# Nanobody changes at the surface of a GFA family protein

The nanobody covers a mixed surface on a GFA family protein from Nocardia sp. NBC_01388: exposed aromatic rings, a stretch carrying arginines, and loops with acidic side chains.

Target sequence: MDGKFLSSVLGAQQLRSQVDGGCLCGNIRFSATGAPDFPHLCSCEHCQRLSGAPVMSWVSFPSEGFEWTGPGGEPTWFETFPQICRGFCPSCGSTMASKGDEEGLVGVTMMSLDDHTSLVPERQSFRPNAVPWLPIVGAQD

Starting nanobody: QVQLVESGGGLVQAGGSLRLSCAASGFTGRSNVLYWYRQAPGKEREWVAAIDLKGGMTEYADSVKGRFTISRDNAKNTVYLQMNSLKPEDTAVYYCYVDDKRDYWGQGTQVTVSA

Backbone model:
Amino acid sequence: MDGKFLSSVLGAQQLRSQVDGGCLCGNIRFSATGAPDFPHLCSCEHCQRLSGAPVMSWVSFPSEGFEWTGPGGEPTWFETFPQICRGFCPSCGSTMASKGDEEGLVGVTMMSLDDHTSLVPERQSFRPNAVPWLPIVGAQD
Amino acid sequence: QVQLVESGGGLVQAGGSLRLSCAASGFTGRSNVLYWYRQAPGKEREWVAAIDLKGGMTEYADSVKGRFTISRDNAKNTVYLQMNSLKPEDTAVYYCYVDDKRDYWGQGTQVTVSA
């Protein structure tokens, strides 16, 4: 992977070489160098209650190359199911991360990314639980 | 590539129980949810239950809450729908469904609940 390595060595910024993100207040931040995986929406009850929104948007990154970079370190983790956790900033309340859903991946909310414009969710999980007043992304049920 | 095969349907008297199985293979995307749907004769297909394939969140349609339980056996790559306290209005063809880059439907299994 000579091009990717050279970009990293020379400091050249590539969309796929590193992405950054964080919470509203800047206490919790992250950096990811792996490829984004599965940008999607979720309308399950956990997502609705934890965010206060009708859907949440998610994307995952390989845990290899993922770092918590902010002054607050890792988010505070709330276990929603055995070994599956949602992360939030204890200073500002931003819900921003998920772990344990799939080994080797860290999930982040897409709106936590500094630049989320190149990621377009094409699917929505738990569509039957979606509110009727918001159109559903992806194939209809 | 995704293949979904339902089984376990049959004829049962009202108040009885059945357990449906959905054997699932060939996943290539990152979809984490498997759904059960059902379709009675002359009616639209309706959602019944859903489970996060990582063993997490479950959701149920109001008409089956407290009577049906969806679960997964990770070792067998199989999702189950345990149906208790069956009513004649539960009579339908039951389908499993997965959204893995596109829609995948099983062939369906018939459940008939006699009065």

All structures and binding outcomes here are computed, not measured. Numbering runs sequentially along each chain and follows no antibody scheme. Every change is to the binder, and each candidate is built from and compared with the running best.

## Candidate 1: R30L, L53I, M57Y

This candidate is predicted to bind better than the start and becomes the running best. In CDR2, M57 lies against target E45, H46 and F126. Tyrosine keeps H46 and F126 and exchanges E45 for C44 and F81, so its broad ring plausibly suits this aromatic patch. Binder G55 also gains a backbone hydrogen bond with target D101.

In CDR1, L30 still meets target F38 but gives up the salt bridge to D37. Position 53 has no steady contact either way. The tyrosine may explain the gain, but it is not tested alone.

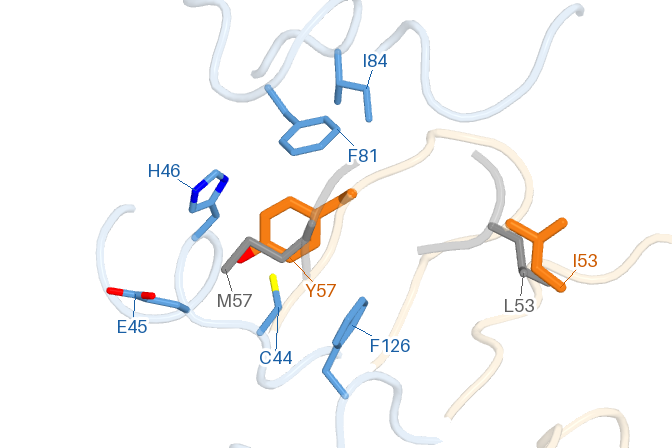
M57Y and L53I near target C44, H46, F81 and F126, with old side chains gray, new ones orange and target residues blue. Only one of the repeated predictions is pictured each time, with dashes for its possible hydrogen bonds; a bond that most other predictions lack is treated as absent in the text.

## Candidate 2: L30S, I51L, Y97R, R102N

Predicted affinity stays about level, and the changes are not kept. Serine 30 loses the packing against target F38, while in CDR3 a hydrogen bond from Y97 to target R127 gives way to neighboring positive charges. Positions 51 and 102 lose only glancing contacts. The contacts do not explain why this costs so little.

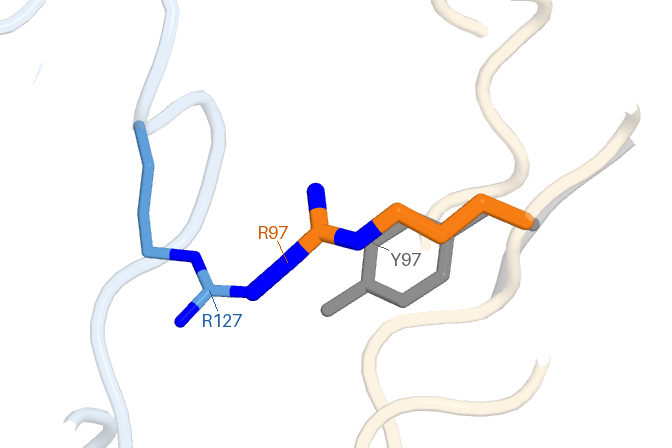
Y97R beside target R127.

## Candidate 3: G29Y, S31V, T58W

These changes are expected to reduce affinity greatly. Beforehand, G29 has no steady contact, S31 brushes target F38, and T58 brushes target F81. The new complex cannot be modelled reliably, so crowding or lost glycine flexibility is only a possible cause.

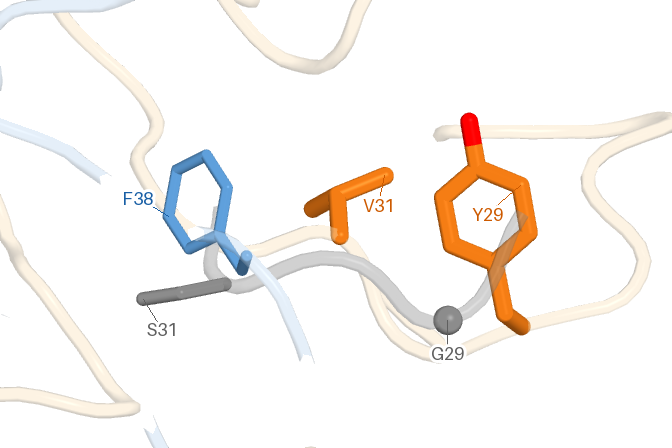
S31V and G29Y laid onto the earlier pose, near target F38.

## Candidate 4: G29V, V33A, Y35W, T58V

Predicted affinity falls steeply, and no dependable binding arrangement emerges. In the running best, V33 and Y35 both press on target F126, and Y35 also hydrogen bonds to its backbone and meets target P128. Alanine offers less surface and tryptophan lacks the hydroxyl, which could undo this grip, although the peripheral changes at 29 and 58 may contribute.

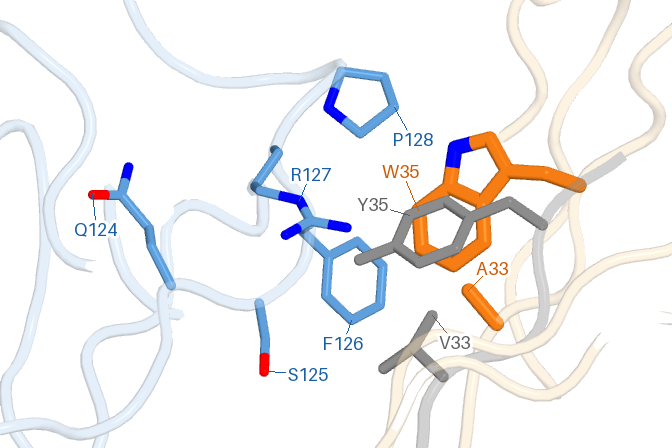
Y35W and V33A beside target Q124 through P128.

## Candidate 5: V33I, E59G, R102I

This candidate is expected to be a much weaker binder, and its placement is uncertain. E59 normally rests against target C44 and F126 and hydrogen bonds to the backbone of target E45, despite their like charges. Glycine removes that side chain altogether. Isoleucine 33 also adds bulk beside target F126, whereas R102 has little contact to lose.

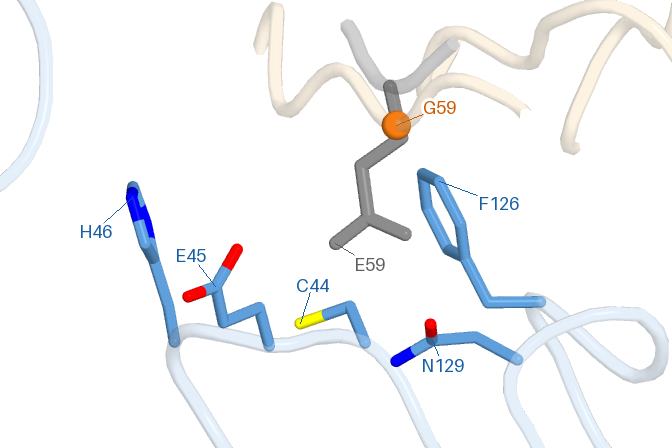
E59G near target C44, E45, H46 and F126.

## Candidate 6: S31I, Y35I, D103H

The design is predicted to bind far worse, with no reliable docked position. Isoleucine cannot supply the hydrogen bond from Y35 to the target F126 backbone, and histidine lacks the negative charge that pairs D103 with target R127. Either loss could matter, as could the larger side chain at 31.

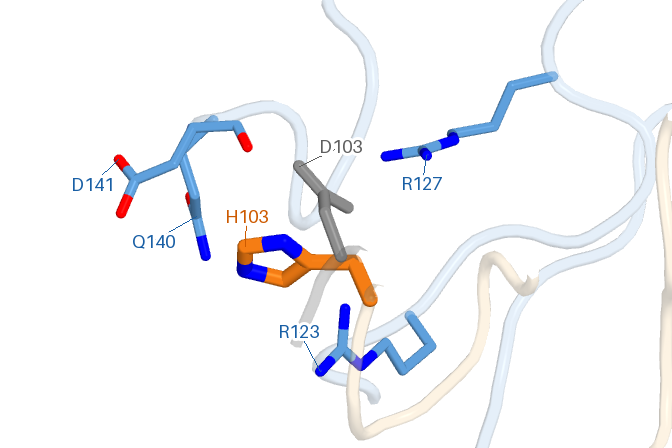
D103H laid onto the earlier pose, near target R123, R127 and D141.

## Candidate 7: Y57M, T58Y, R102Q

Predicted affinity falls sharply. Returning to methionine at 57 gives up target C44 and F81, and Y58 finds no steady partner. Q102, like the arginine, only skims target R123. The binder also loses the G55 hydrogen bond to target D101 and the D103 salt bridge to target R127. New contacts from binder K101 to target D37 and F38 evidently do not compensate.

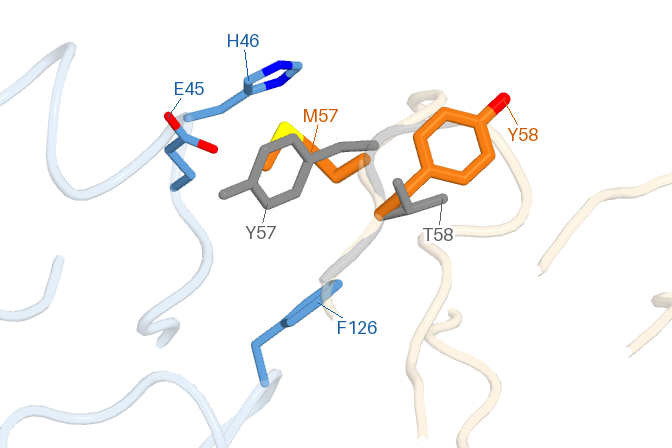
Y57M and T58Y near target E45, H46 and F126, with the old binder laid onto the new pose.

## Candidate 8: S31R, K54G, K101T

Together these changes are expected to enhance affinity, and all are carried forward. Where serine only grazes target F38, R31 packs against it and forms a salt bridge with D37, returning a positive charge to this acidic loop. That may outweigh the salt bridge to target E102 lost with K54. Binder position 101 keeps its backbone hydrogen bond to target R123, and binder D100 gains one.

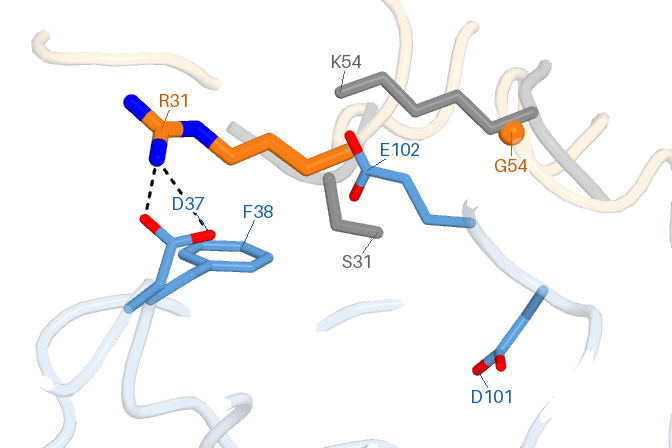
S31R and K54G near target D37, F38, D101 and E102.

## Candidate 9: I51L, G56V, Y97W, D100S

This candidate is predicted to bind worse. V56 adds nonpolar contact with target F81 and I84, but W97 merely leans on target R127, where tyrosine hydrogen bonds to both R127 and Q140. L51 makes no steady contact. The binder shifts, and its CDR3 backbone loses the hydrogen bonds to target R123, suggesting that the added packing does not repay the lost polar contacts.

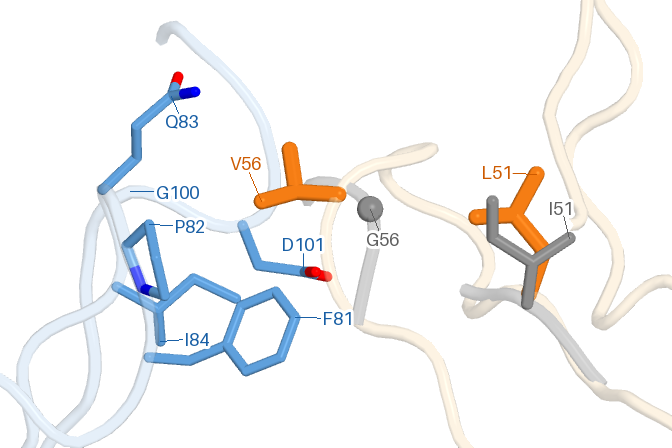
G56V and I51L near target F81, I84 and D101.

## Candidate 10: L30R, R31S, T58P, D100T

Predicted affinity rises, making this the running best. The CDR1 arginine moves from 31 back to 30 and engages the same target residues, D37 and F38. P58 settles against target F81, which threonine hardly reaches, and T100 keeps the backbone hydrogen bond to target R123. Proline's compact ring may suit the aromatic face, but its share of the gain is unknown.

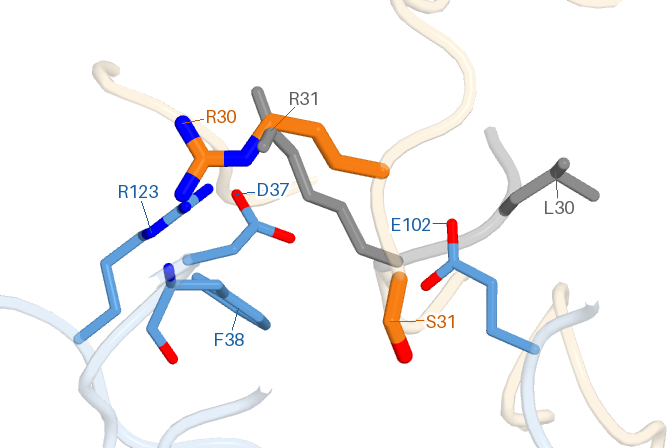
L30R and R31S near target D37, F38 and E102, with the old binder laid onto the new pose.

## Candidate 11: R30M, D52N, T100A

The result is expected to be a weaker binder. Uncharged M30 holds neither target D37 nor F38. Because N52 still packs against target F126 and A100 retains the backbone bond to target R123, losing the arginine is the likeliest cause.

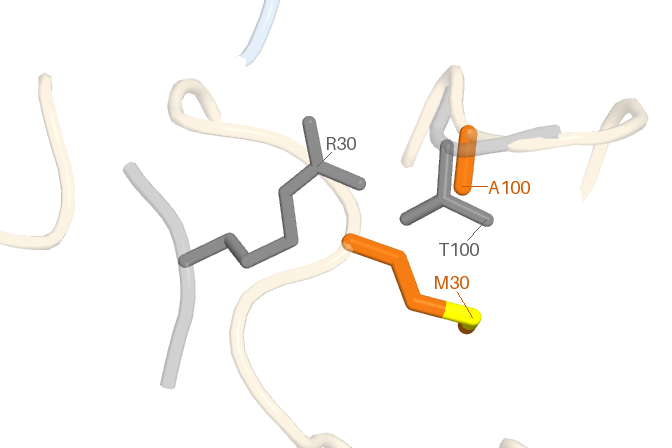
R30M and T100A, with the old binder laid onto the new pose.

## Candidate 12: G29S, V33F, P58A, D99E

Here predicted affinity falls a long way. A58 loses target F81, and S29 stays clear of the target. Yet F33 adds target F38 to its contacts with S125 and F126, and E99 keeps the salt bridge to target R127 while reaching R123. The contacts leave the size of the drop unexplained, though the larger side chains may strain the fit.

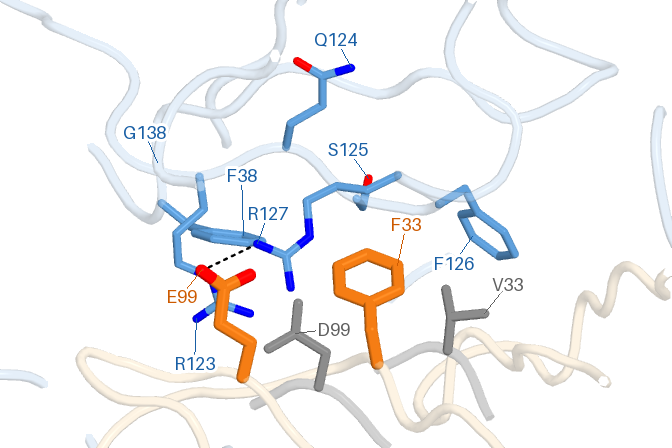
V33F and D99E near target F38, R123, F126 and R127.

## Candidate 13: S31D, G56S, T101N

This set is expected to reduce affinity substantially. D31 puts a negative charge near target D37 and E102, and it lies against target F38 while R30 loses that contact. Repulsion is a plausible cause. S56 gains packing with target F81, and position 101 remains marginal.

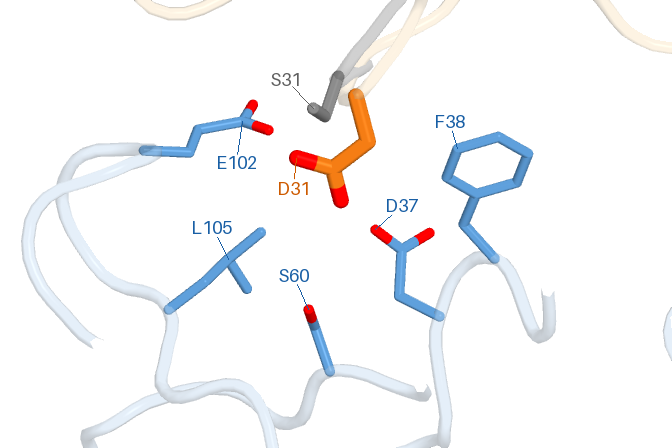
S31D near target D37, F38 and E102.

## Candidate 14: G29Q, D52N, Y57S, D103E

The candidate is predicted to bind much worse. S57 hydrogen bonds to target H46 but cannot replace the tyrosine's packing across C44, H46, F81 and F126. R30 also loses target F38. Since N52 keeps its contact, Q29 only grazes target E102 and E103 gains a salt bridge to target R127, the missing ring is the leading suspect.

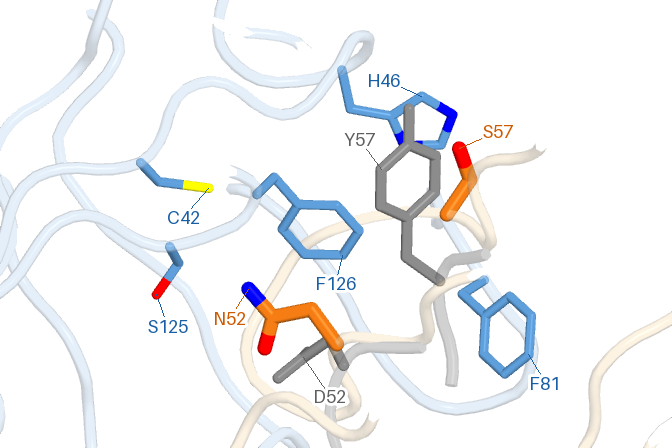
Y57S and D52N near target H46, F81 and F126, with the old binder laid onto the new pose.

## Candidate 15: I51L, G54P, E59Q

Predicted affinity falls heavily, leaving no trustworthy model of the complex. Glutamine preserves the size of E59 but alters its charge and hydrogen bonding next to the target E45 backbone. I51 and G54 scarcely contact the target, although proline at 54 could distort CDR2. These effects cannot be separated.

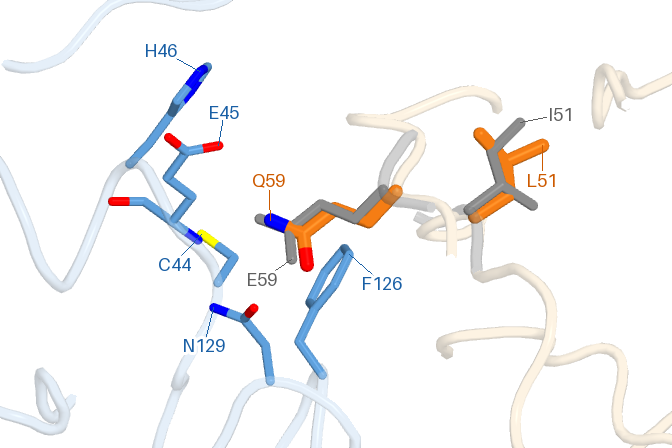
E59Q and I51L near target C44, E45 and F126.

## Candidate 16: Y57D, E59V, T100Q

A far weaker binder is expected, and its position on the target is unresolved. Aspartate replaces the ring at 57 with a short, charged group, and valine cannot reproduce the E59 side chain's hydrogen bonding. Position 100 binds target R123 through its backbone, so that change probably matters less.

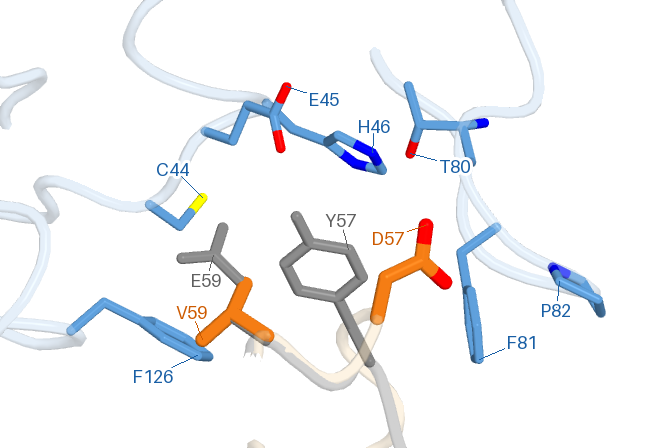
Y57D and E59V laid onto the earlier pose, near target E45, H46, F81 and F126.

## Candidate 17: G29N, D52M, P58W

These changes are expected to reduce affinity markedly. M52 still meets target F126, W58 still meets target F81, and N29 has no steady partner. The contacts offer no explanation, though replacing glycine and proline may alter the loops' preferred shapes.

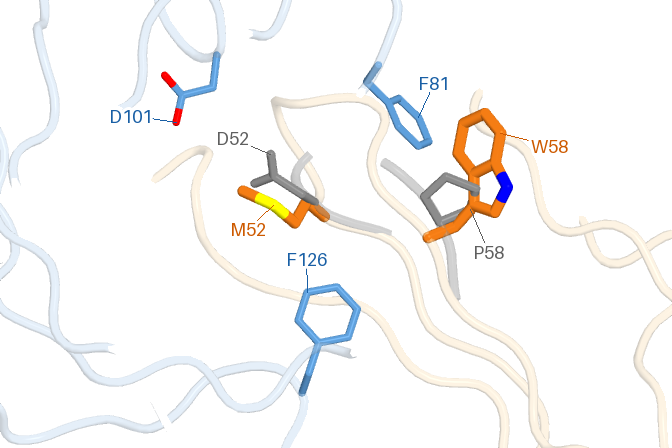
D52M and P58W near target F81, D101 and F126.

## Candidate 18: S31G, G54L, G55T

Predicted affinity is essentially unchanged, so the running best stands. T55 trades the backbone hydrogen bond with target D101 for packing against D101 and I84, apparently an even exchange. Binder positions 31 and 54 touch the target only lightly before and after.

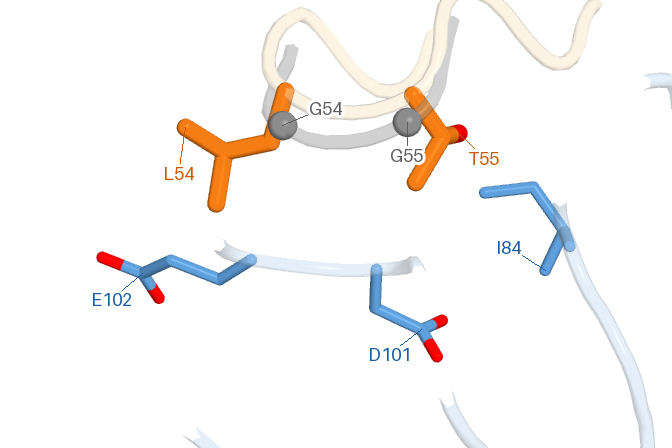
G55T and G54L near target I84, D101 and E102.

## The resulting design

Candidate 10 is the best overall and is predicted to bind far better than the start. It carries L53I, K54G, M57Y, T58P, D100T and K101T, with R30 and S31 restored.

Final sequence: QVQLVESGGGLVQAGGSLRLSCAASGFTGRSNVLYWYRQAPGKEREWVAAIDIGGGYPEYADSVKGRFTISRDNAKNTVYLQMNSLKPEDTAVYYCYVDTTRDYWGQGTQVTVSA

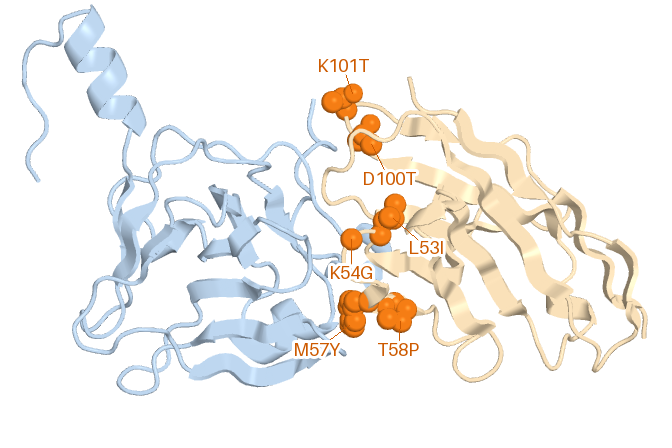
The final complex, with the target pale blue, the binder pale orange and side chains that differ from the start as orange spheres.

## What this target wants

The predictions favor a binder that surrounds target F126, here with V33, Y35, A50, D52, Y57 and E59. They prefer tyrosine at 57 to span target C44, H46 and F81, tyrosine at 35 and glutamate at 59 to hydrogen bond to the target backbone, and compact valine at 33. Proline at 58 adds contact with target F81, while framework W47 covers target P128.

Around this center, they favor a CDR1 arginine, at 30 or 31, facing target D37 and F38. In CDR3, Y97 and acidic D99 engage target R127, and the backbone at 100 meets target R123 with several different side chains.

The predictions argue against an acid at binder position 31, losing the ring at 57, replacing Y35 or E59, and large aromatics at 33 or 58. Because the changes come in groups, each of these preferences is an inference.